# Substitutions in a minibinder against Marinococcus dihydrofolate reductase

The starting design is a 67-residue, three-helix minibinder modelled on dihydrofolate reductase from Marinococcus. All structures and effects described here are computational predictions that have not been checked by experiment.

Target sequence: MIAFVAAVANDRVIGYRNDLPWHLPADLKHFQKVTKHGTVIMGRRTFESMNGPLPYRTNVVITGNTDWSHEGAQVVHDIEEIRRLAGEEKLYYVIGGSGVFTELLPDASYMYLTHIDADVPGDTYFPEWNESEWEIAEKEEGPVDEKNKHPHRYVTYRRKNNS

Starting design: EYEIRKKFAHEILAGLEKLAKEVKGKPEDYKMTVNLIKELREVIKKGQYRGIEYYFFMKYLFYKDDE

Backbone model:
């Protein structure tokens, strides 16, 4: 099964200049909790923005560049290899970027989205999705405090069964 | 912004230094933590606060989570 994991600000912003356009440590803790000990799947640009592999995780990088490699990353050149993981019982976490989310949206069974109430600059966006195909399985308000000033909520979406 | 990330970088560094003392009896964890401290000190020295959220803080959380 494929799950998306992303934090999304107003207007579906997920990034600006290869970085997060907000400061929200609580969301980073939530991201770690959701993905820990799992397999994380991302585009090469997202991997490079993190300056190395996430520890205690299998890191899978999708790139068309056959000469690209990195210690601690498994490289996949054909996105069809990733699409096939949707049929497995194991949960695989897609963490970006915008192009990878867009390509794999038809194959995703879950989305773990953090909705952040923030108006921020953006050049990278989460794809629009058809809300009628998805149901909310869980919803939780994130903490707002001195270190986490943006109101936000953690929403688990589950794709509805075909009827 | 720049000021928030600069402050956050110093907070992460302090957390990593505390973590290093706590994991001295775990050679692999200690080595990884010390290497991360070295990298973050270089970032602070250069004044270019890149990767504070995804690289440094995310890795700090994962190393701390194993305790």

Binder helix 3 supplies most of the interface. Its Phe57, Met58 and Leu61 lie against the target helix spanning Pro25 to Gln32, while its Tyr55, Phe62 and Tyr63 meet the target loop from Met50 to Tyr56. Binder helix 1 reaches target residues from Asp19 to Pro25, and helix 2 touches target Tyr56.

Each variant is built on and compared with the template, the best design up to that point. Substitutions always refer to the binder.

## 1. p.Arg5Lys

Arg5, in binder helix 1, forms a salt bridge with target Asp19 and a hydrogen bond to the backbone of target Leu20. With lysine, the design ranks about the same, and the template is unchanged. Lys5 loses the hydrogen bond but keeps the salt bridge, suggesting that positive charge is the more useful feature here.

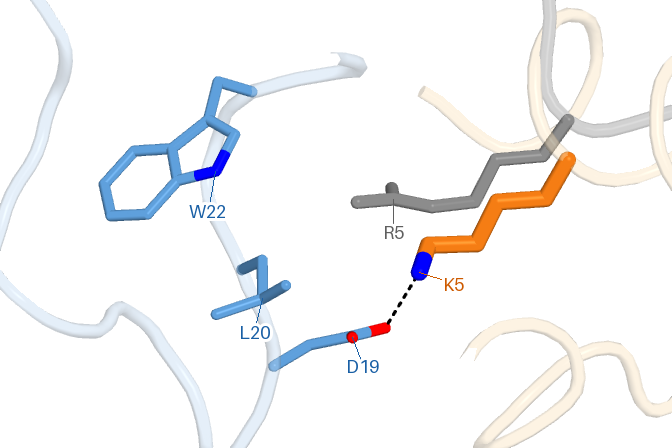
The p.Arg5Lys site, with the old side chain in gray, the new one in orange, and target Asp19, Leu20 and Trp22 in blue. Only one of the repeated predictions is pictured each time, with dashes for its possible hydrogen bonds; the text follows the consensus of the predictions, so the two can differ.

## 2. p.Met58Tyr

Met58, in binder helix 3, nestles among target Leu28, Phe31 and Gln32. Predicted binding is weaker with tyrosine, so methionine stays. The variant cannot be placed reliably on the target, leaving its contacts unknown. A rigid ring may be too bulky for the space that methionine occupies.

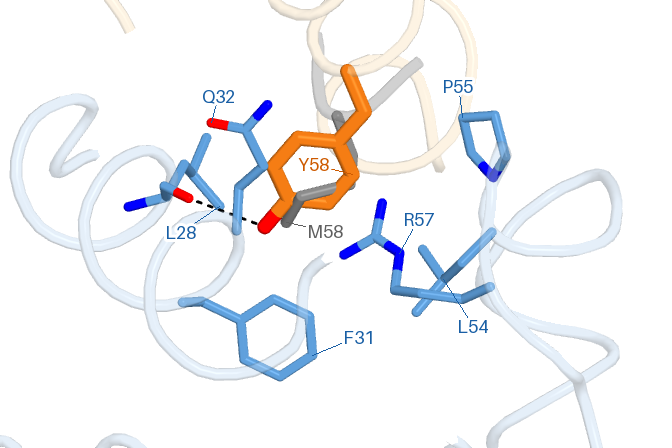
The p.Met58Tyr site with target Leu28, Phe31, Gln32 and Leu54.

## 3. p.Asp65Ser

Near the binder's C-terminus, Asp65 lies against target Gln32 and Lys36, forming a hydrogen bond with the first and a salt bridge with the second. The modelled interaction is essentially unchanged, and the template stands. Ser65 retains only the hydrogen bond, so this peripheral salt bridge appears to add little.

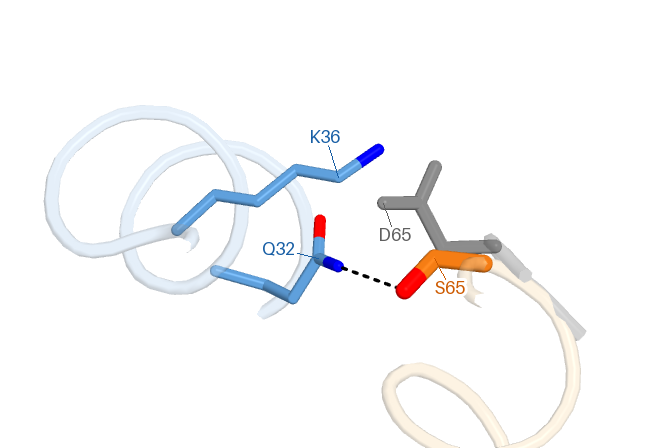
Target Gln32 and Lys36 beside p.Asp65Ser.

## 4. p.Phe62Glu

The ring of binder Phe62 touches target Gln32, Leu54, Pro55 and Arg57. The glutamate variant ranks level with the template and is not adopted. Glu62 forms a salt bridge with target Arg57, hydrogen-bonds to target Gln32 and touches target Tyr56. These contacts may offset the lost packing, or the ring may contribute little to begin with.

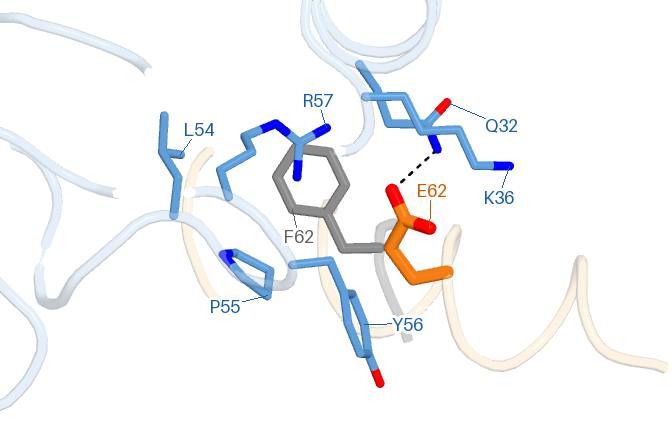
The p.Phe62Glu site with target Gln32, Leu54, Pro55, Tyr56 and Arg57.

## 5. p.Tyr55Gln

Binder Tyr55 rests against the target loop at Met50 and Asn51. With glutamine, predicted binding is much stronger, and this variant becomes the template.

Gln55 keeps only the contact with target Asn51. Elsewhere, binder Glu39 gains a hydrogen bond to that asparagine, and binder Glu11 gains a salt bridge with target Lys147. A slimmer, polar side chain probably suits this loop and lets the neighbouring helices settle more favorably.

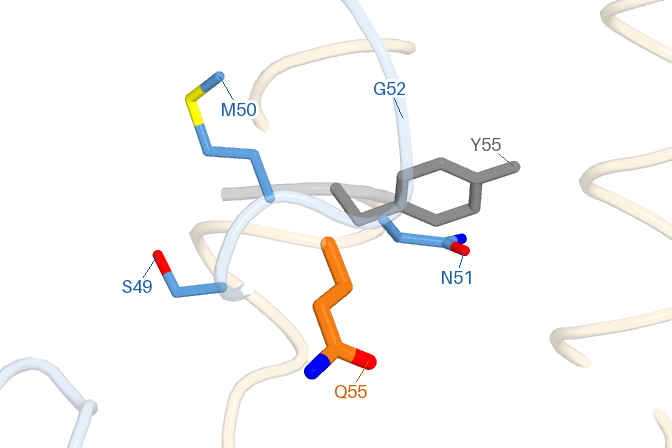
The p.Tyr55Gln site with target Ser49, Met50, Asn51 and Gly52.

## 6. p.Phe8Asn

Phe8, in binder helix 1, covers target His23 and Pro25. The asparagine variant ranks far lower and is set aside. Asn8 reaches only His23, and helix 1 also loses the contact of its Ile4 with target His23, the hydrogen bond from its Arg5 to the target backbone, and its Glu11 salt bridge. New backbone hydrogen bonds to target Asp19 do not compensate. The ring seems to hold the whole helix in position.

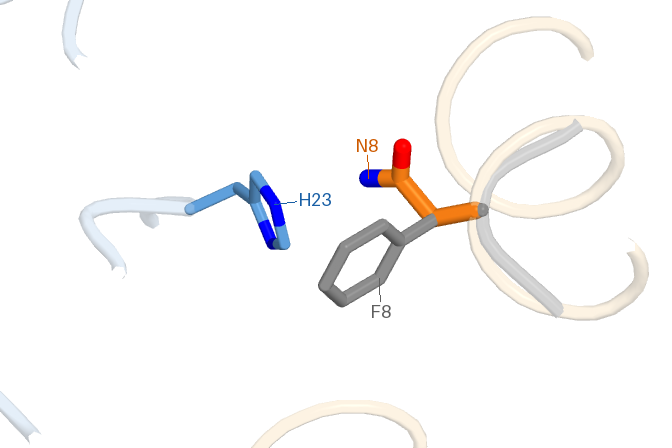
The p.Phe8Asn site at target His23, with the old binder superimposed on the new pose.

## 7. p.Phe62Ala

In the current template, binder Phe62 contacts target Phe31, Gln32, Leu54, Pro55 and Arg57. Truncation to alanine leaves predicted binding about the same, and the template keeps phenylalanine. Ala62 touches only target Pro55, which binder Lys59 now also meets. Together with the glutamate result, this suggests that the ring is dispensable despite its broad contact.

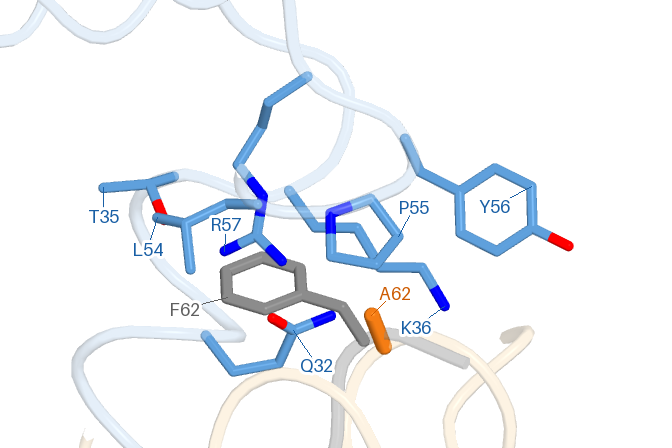
The p.Phe62Ala site with target Gln32, Leu54, Pro55 and Arg57.

## 8. p.Phe57His

Binder Phe57 lies across Pro25, Leu28 and Lys29 of the target helix. The modelled interaction gets much weaker with histidine, and Phe57 is retained. His57 still meets the proline and leucine but no longer the lysine. A smaller, more polar ring is probably a poor cover for this largely hydrocarbon surface.

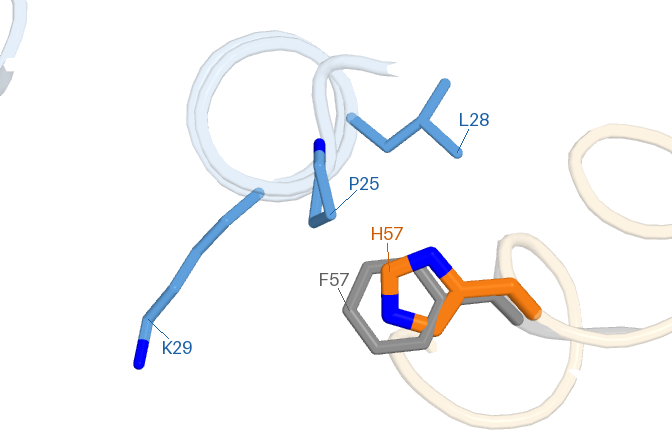
Target Pro25, Leu28 and Lys29 around p.Phe57His.

## 9. p.Gln55Met

Binder Gln55 sits against target Asn51. The methionine variant ranks worse, so glutamine remains. Met55 touches the same asparagine, but some packing elsewhere is lost, including that of binder Phe57 with target Lys29. The two side chains are similar in length, which points to the polar amide as the feature this site prefers.

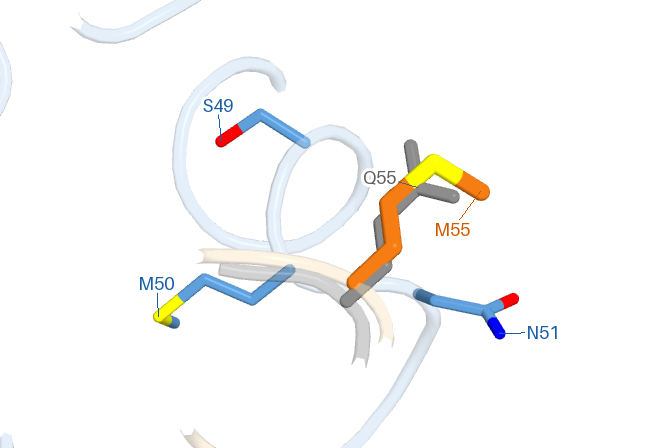
The p.Gln55Met site with target Ser49, Met50 and Asn51.

## 10. p.Arg5Asn + p.Asp29Met

Binder Arg5 engages target Asp19 and Leu20, while Asp29, in binder helix 2, touches and hydrogen-bonds to target Tyr56. Predicted binding is far weaker for the pair, and neither substitution is kept.

Asn5 has no lasting contact with the target, and Met29 only grazes the tyrosine. The binder's Glu11 salt bridge also disappears, as does the packing of its Arg50 against target Arg17 and Asp19. Loss of the charge at position 5 is a plausible cause, but this variant cannot separate the two substitutions.

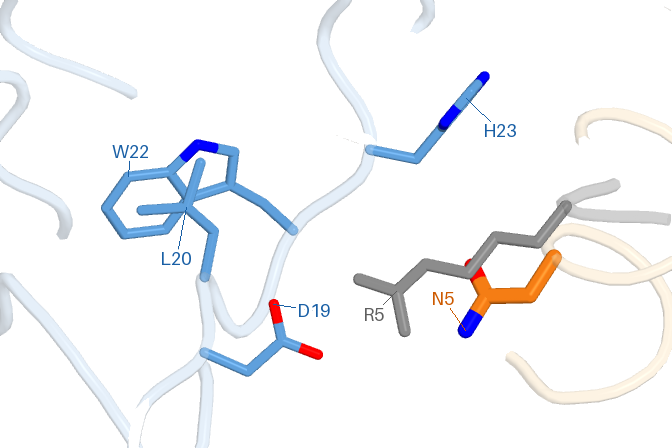
The p.Arg5Asn site with target Asp19, Leu20, Trp22 and His23.

## 11. p.Met58Gln

Binder Met58 now contacts target Phe31, Met50 and Leu54. With glutamine the design ranks lower, leaving the template as it is. Gln58 still reaches Phe31 and Leu54 but not Met50. Placing an amide among nonpolar residues likely costs it hydration without supplying hydrogen-bond partners in return.

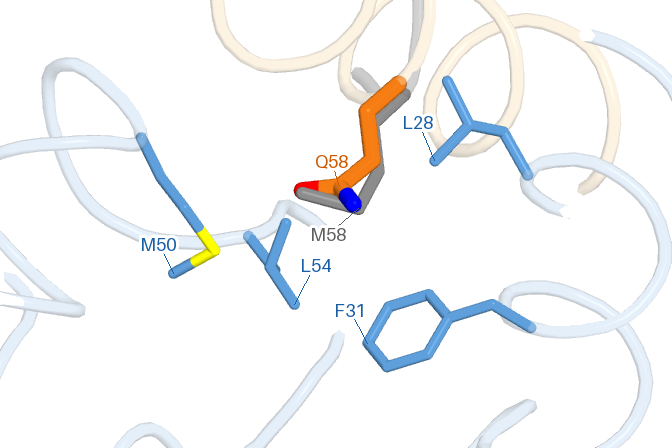
Target Leu28, Phe31, Met50 and Leu54 around p.Met58Gln.

## 12. p.Arg5Met + p.Glu11Ser

Binder Arg5 and Glu11 link helix 1 to the target through salt bridges with Asp19 and Lys147, respectively. When both are replaced, the modelled interaction gets weaker, and the variant is dropped. Met5 leans on target His23 instead, and Ser11 finds no consistent partner. The missing charge pairs probably account for the decline, though the share of each is unknown.

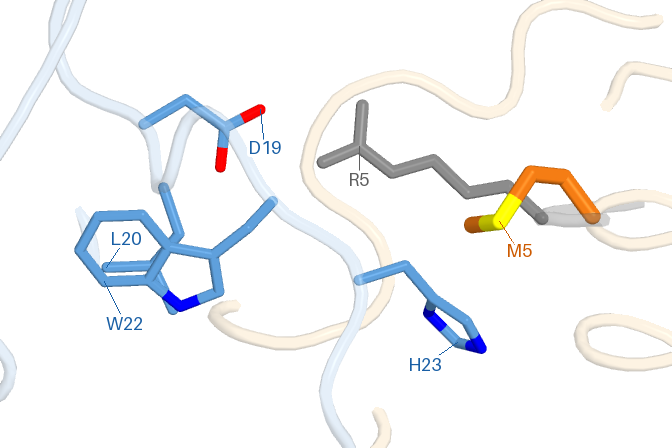
The p.Arg5Met site with target Asp19, Leu20, Trp22 and His23.

## 13. p.Tyr63Trp

Binder Tyr63 rests on Pro55 and Tyr56 of the target loop. The tryptophan variant ranks far worse and is not carried forward. Trp63 touches the same residues, so its own contacts do not explain the drop. Binder Asp29 and Arg50 both lose packing against the target, hinting that the larger ring disturbs how the binder sits.

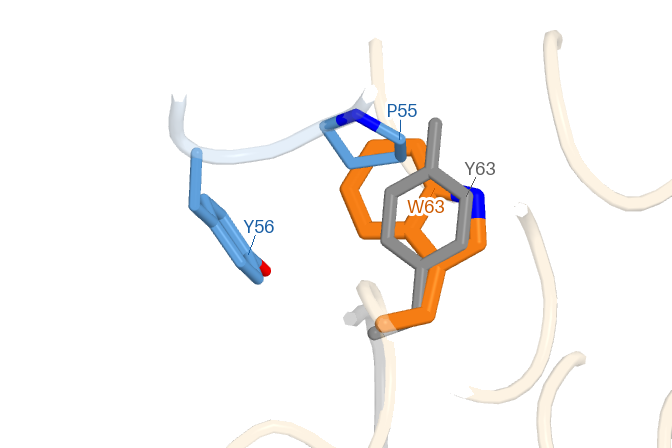
Target Pro55 and Tyr56 beside p.Tyr63Trp.

## 14. p.Asp29Leu

Binder Asp29 lies against target Tyr56 and forms a hydrogen bond with it. The leucine variant ranks higher and becomes the template.

Leu29 only brushes the tyrosine, which now contacts binder Met32 and hydrogen-bonds to binder Asp66. The benefit may come from this rearrangement more than from leucine itself. The result also makes p.Arg5Asn the likelier source of the loss in variant 10, although methionine at position 29 need not behave like leucine.

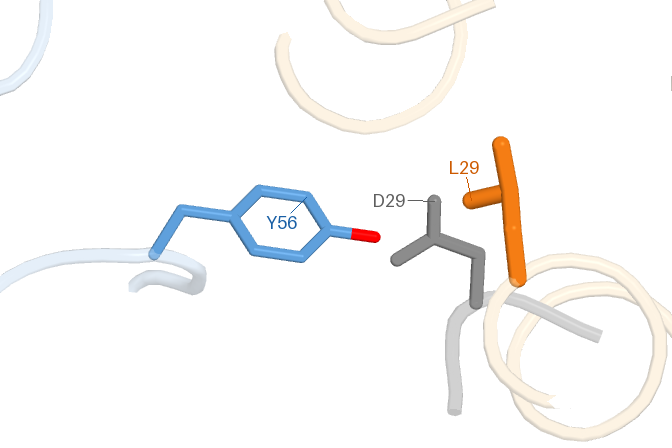
The p.Asp29Leu site with target Tyr56.

## 15. p.Phe8Val

Binder Phe8, which spans target His23 and Pro25, is exchanged for a small, branched hydrophobic residue. Predicted binding is much weaker, and the template keeps its ring. Val8 touches only His23, and binder Ile4, Arg5 and Glu11 lose the same contacts as in the asparagine variant. Hydrophobicity alone appears insufficient without phenylalanine's reach and flat face.

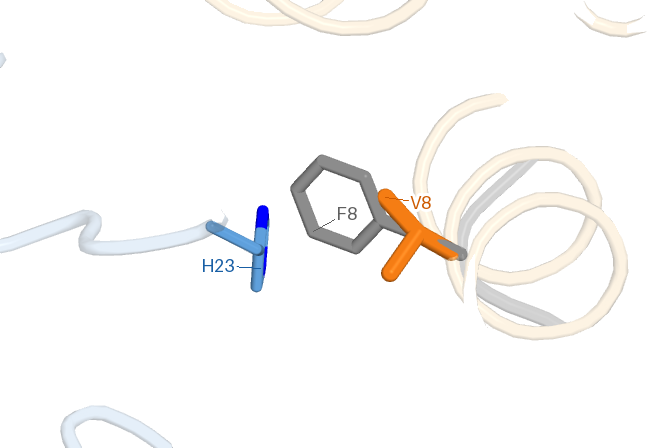
The p.Phe8Val site at target His23, with the old binder overlaid on the new pose.

## 16. p.Glu11Trp + p.Leu36His

Binder Glu11 pairs with target Lys147, while Leu36, in binder helix 2, makes marginal contact with target Asn51. The double variant ranks far lower and is discarded. Trp11 merely skims the lysine, and His36 has no stable target contact. The lost salt bridge could be responsible, or histidine could disturb packing between the binder's helices; neither substitution is examined alone.

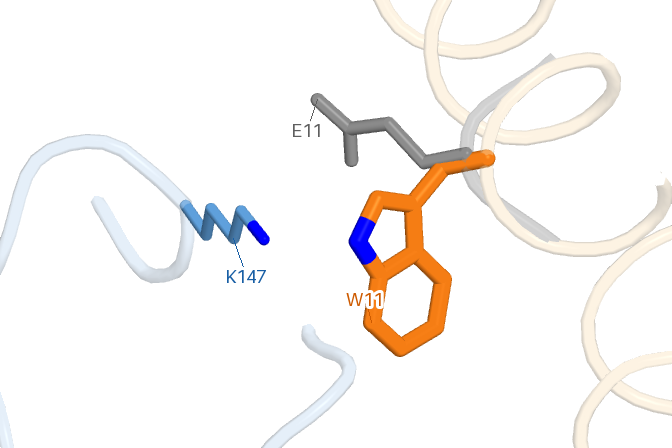
Target Lys147 beside p.Glu11Trp.

## 17. p.Met58Leu

In this template, binder Met58 touches target Leu28 and Phe31. The modelled interaction gets stronger with leucine, which is carried forward. Leu58 sits against target Phe31 and Leu54. Given the results with tyrosine and glutamine, the site seems to prefer a medium-sized nonpolar side chain, and leucine may fill it with less loss of flexibility than methionine.

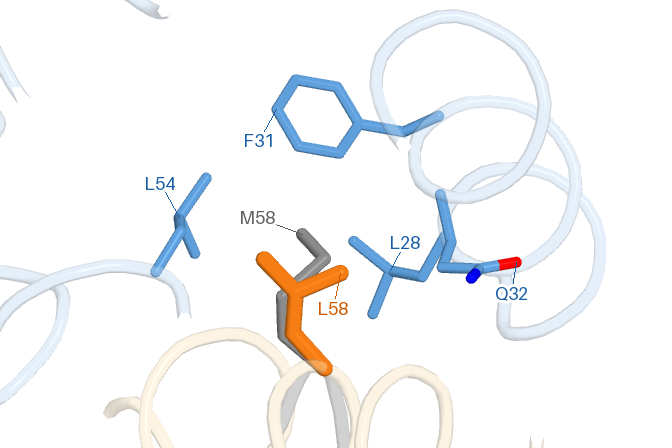
The p.Met58Leu site with target Leu28, Phe31, Gln32 and Leu54.

## 18. p.Tyr54Arg + p.Phe62Ala

Binder Tyr54 contacts target Leu20, Leu28 and Met50, and binder Phe62 contacts target Gln32, Lys36, Leu54, Pro55 and Arg57. The combination ranks better, and both substitutions enter the template.

Arg54 stays against target Leu20 and adds a hydrogen bond to target Ser49. Ala62 meets target Pro55 and Tyr56, while binder Leu58 gains contact with target Leu28. Alanine alone is neutral on an earlier template, so arginine may drive the gain, but it is never isolated and the two could act together.

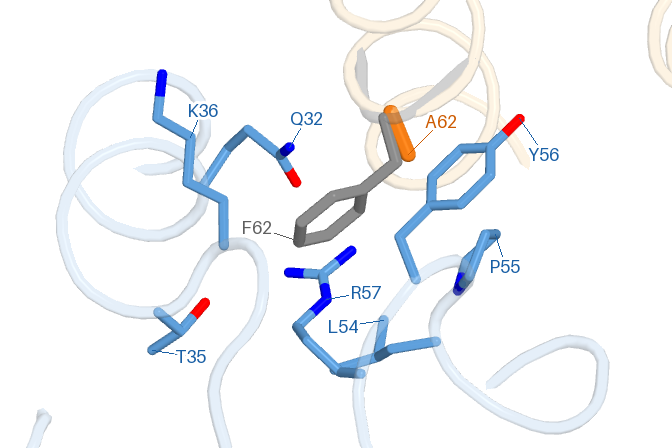
The p.Phe62Ala site in the double variant, with target Gln32, Lys36, Pro55 and Tyr56.

## The final design and the target's preferences

Variant 18 is the best design overall and ranks far higher than the start. It carries p.Asp29Leu + p.Tyr54Arg + p.Tyr55Gln + p.Met58Leu + p.Phe62Ala, and its interface is predicted with confidence.

Final design: EYEIRKKFAHEILAGLEKLAKEVKGKPELYKMTVNLIKELREVIKKGQYRGIERQFFLKYLAYKDDE

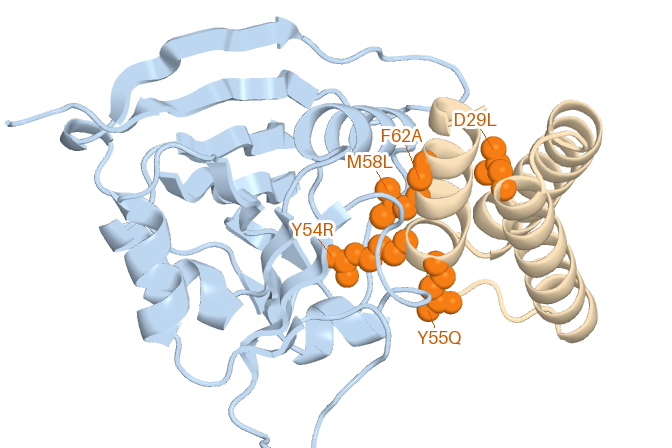
The final complex, with the target in pale blue, the binder in pale orange and side chains that differ from the start as orange spheres.

The predictions favor a binder whose third helix presents nonpolar side chains to the target helix and polar ones toward target Ser49 and Asn51. Binder Phe57 covers target Pro25, Leu28 and Lys29, and binder Leu58 fits among target Leu28, Phe31 and Leu54. Binder Gln55, the largest single improvement, ends up hydrogen-bonded to the backbone of target Ser49, and binder Tyr63 lies on target Pro55 and Tyr56. Leucine is preferred to aspartate at binder position 29, and Arg54 is favored in combination with Ala62.

On binder helix 1, the predictions favor phenylalanine at position 8 against target His23 and Pro25, and probably a positive charge at position 5 facing target Asp19. Binder positions 62 and 65 tolerate smaller side chains. The changes to avoid, by these predictions, are small residues at binder position 8, histidine at 57, tyrosine or glutamine at 58, tyrosine or methionine at 55, and tryptophan at 63.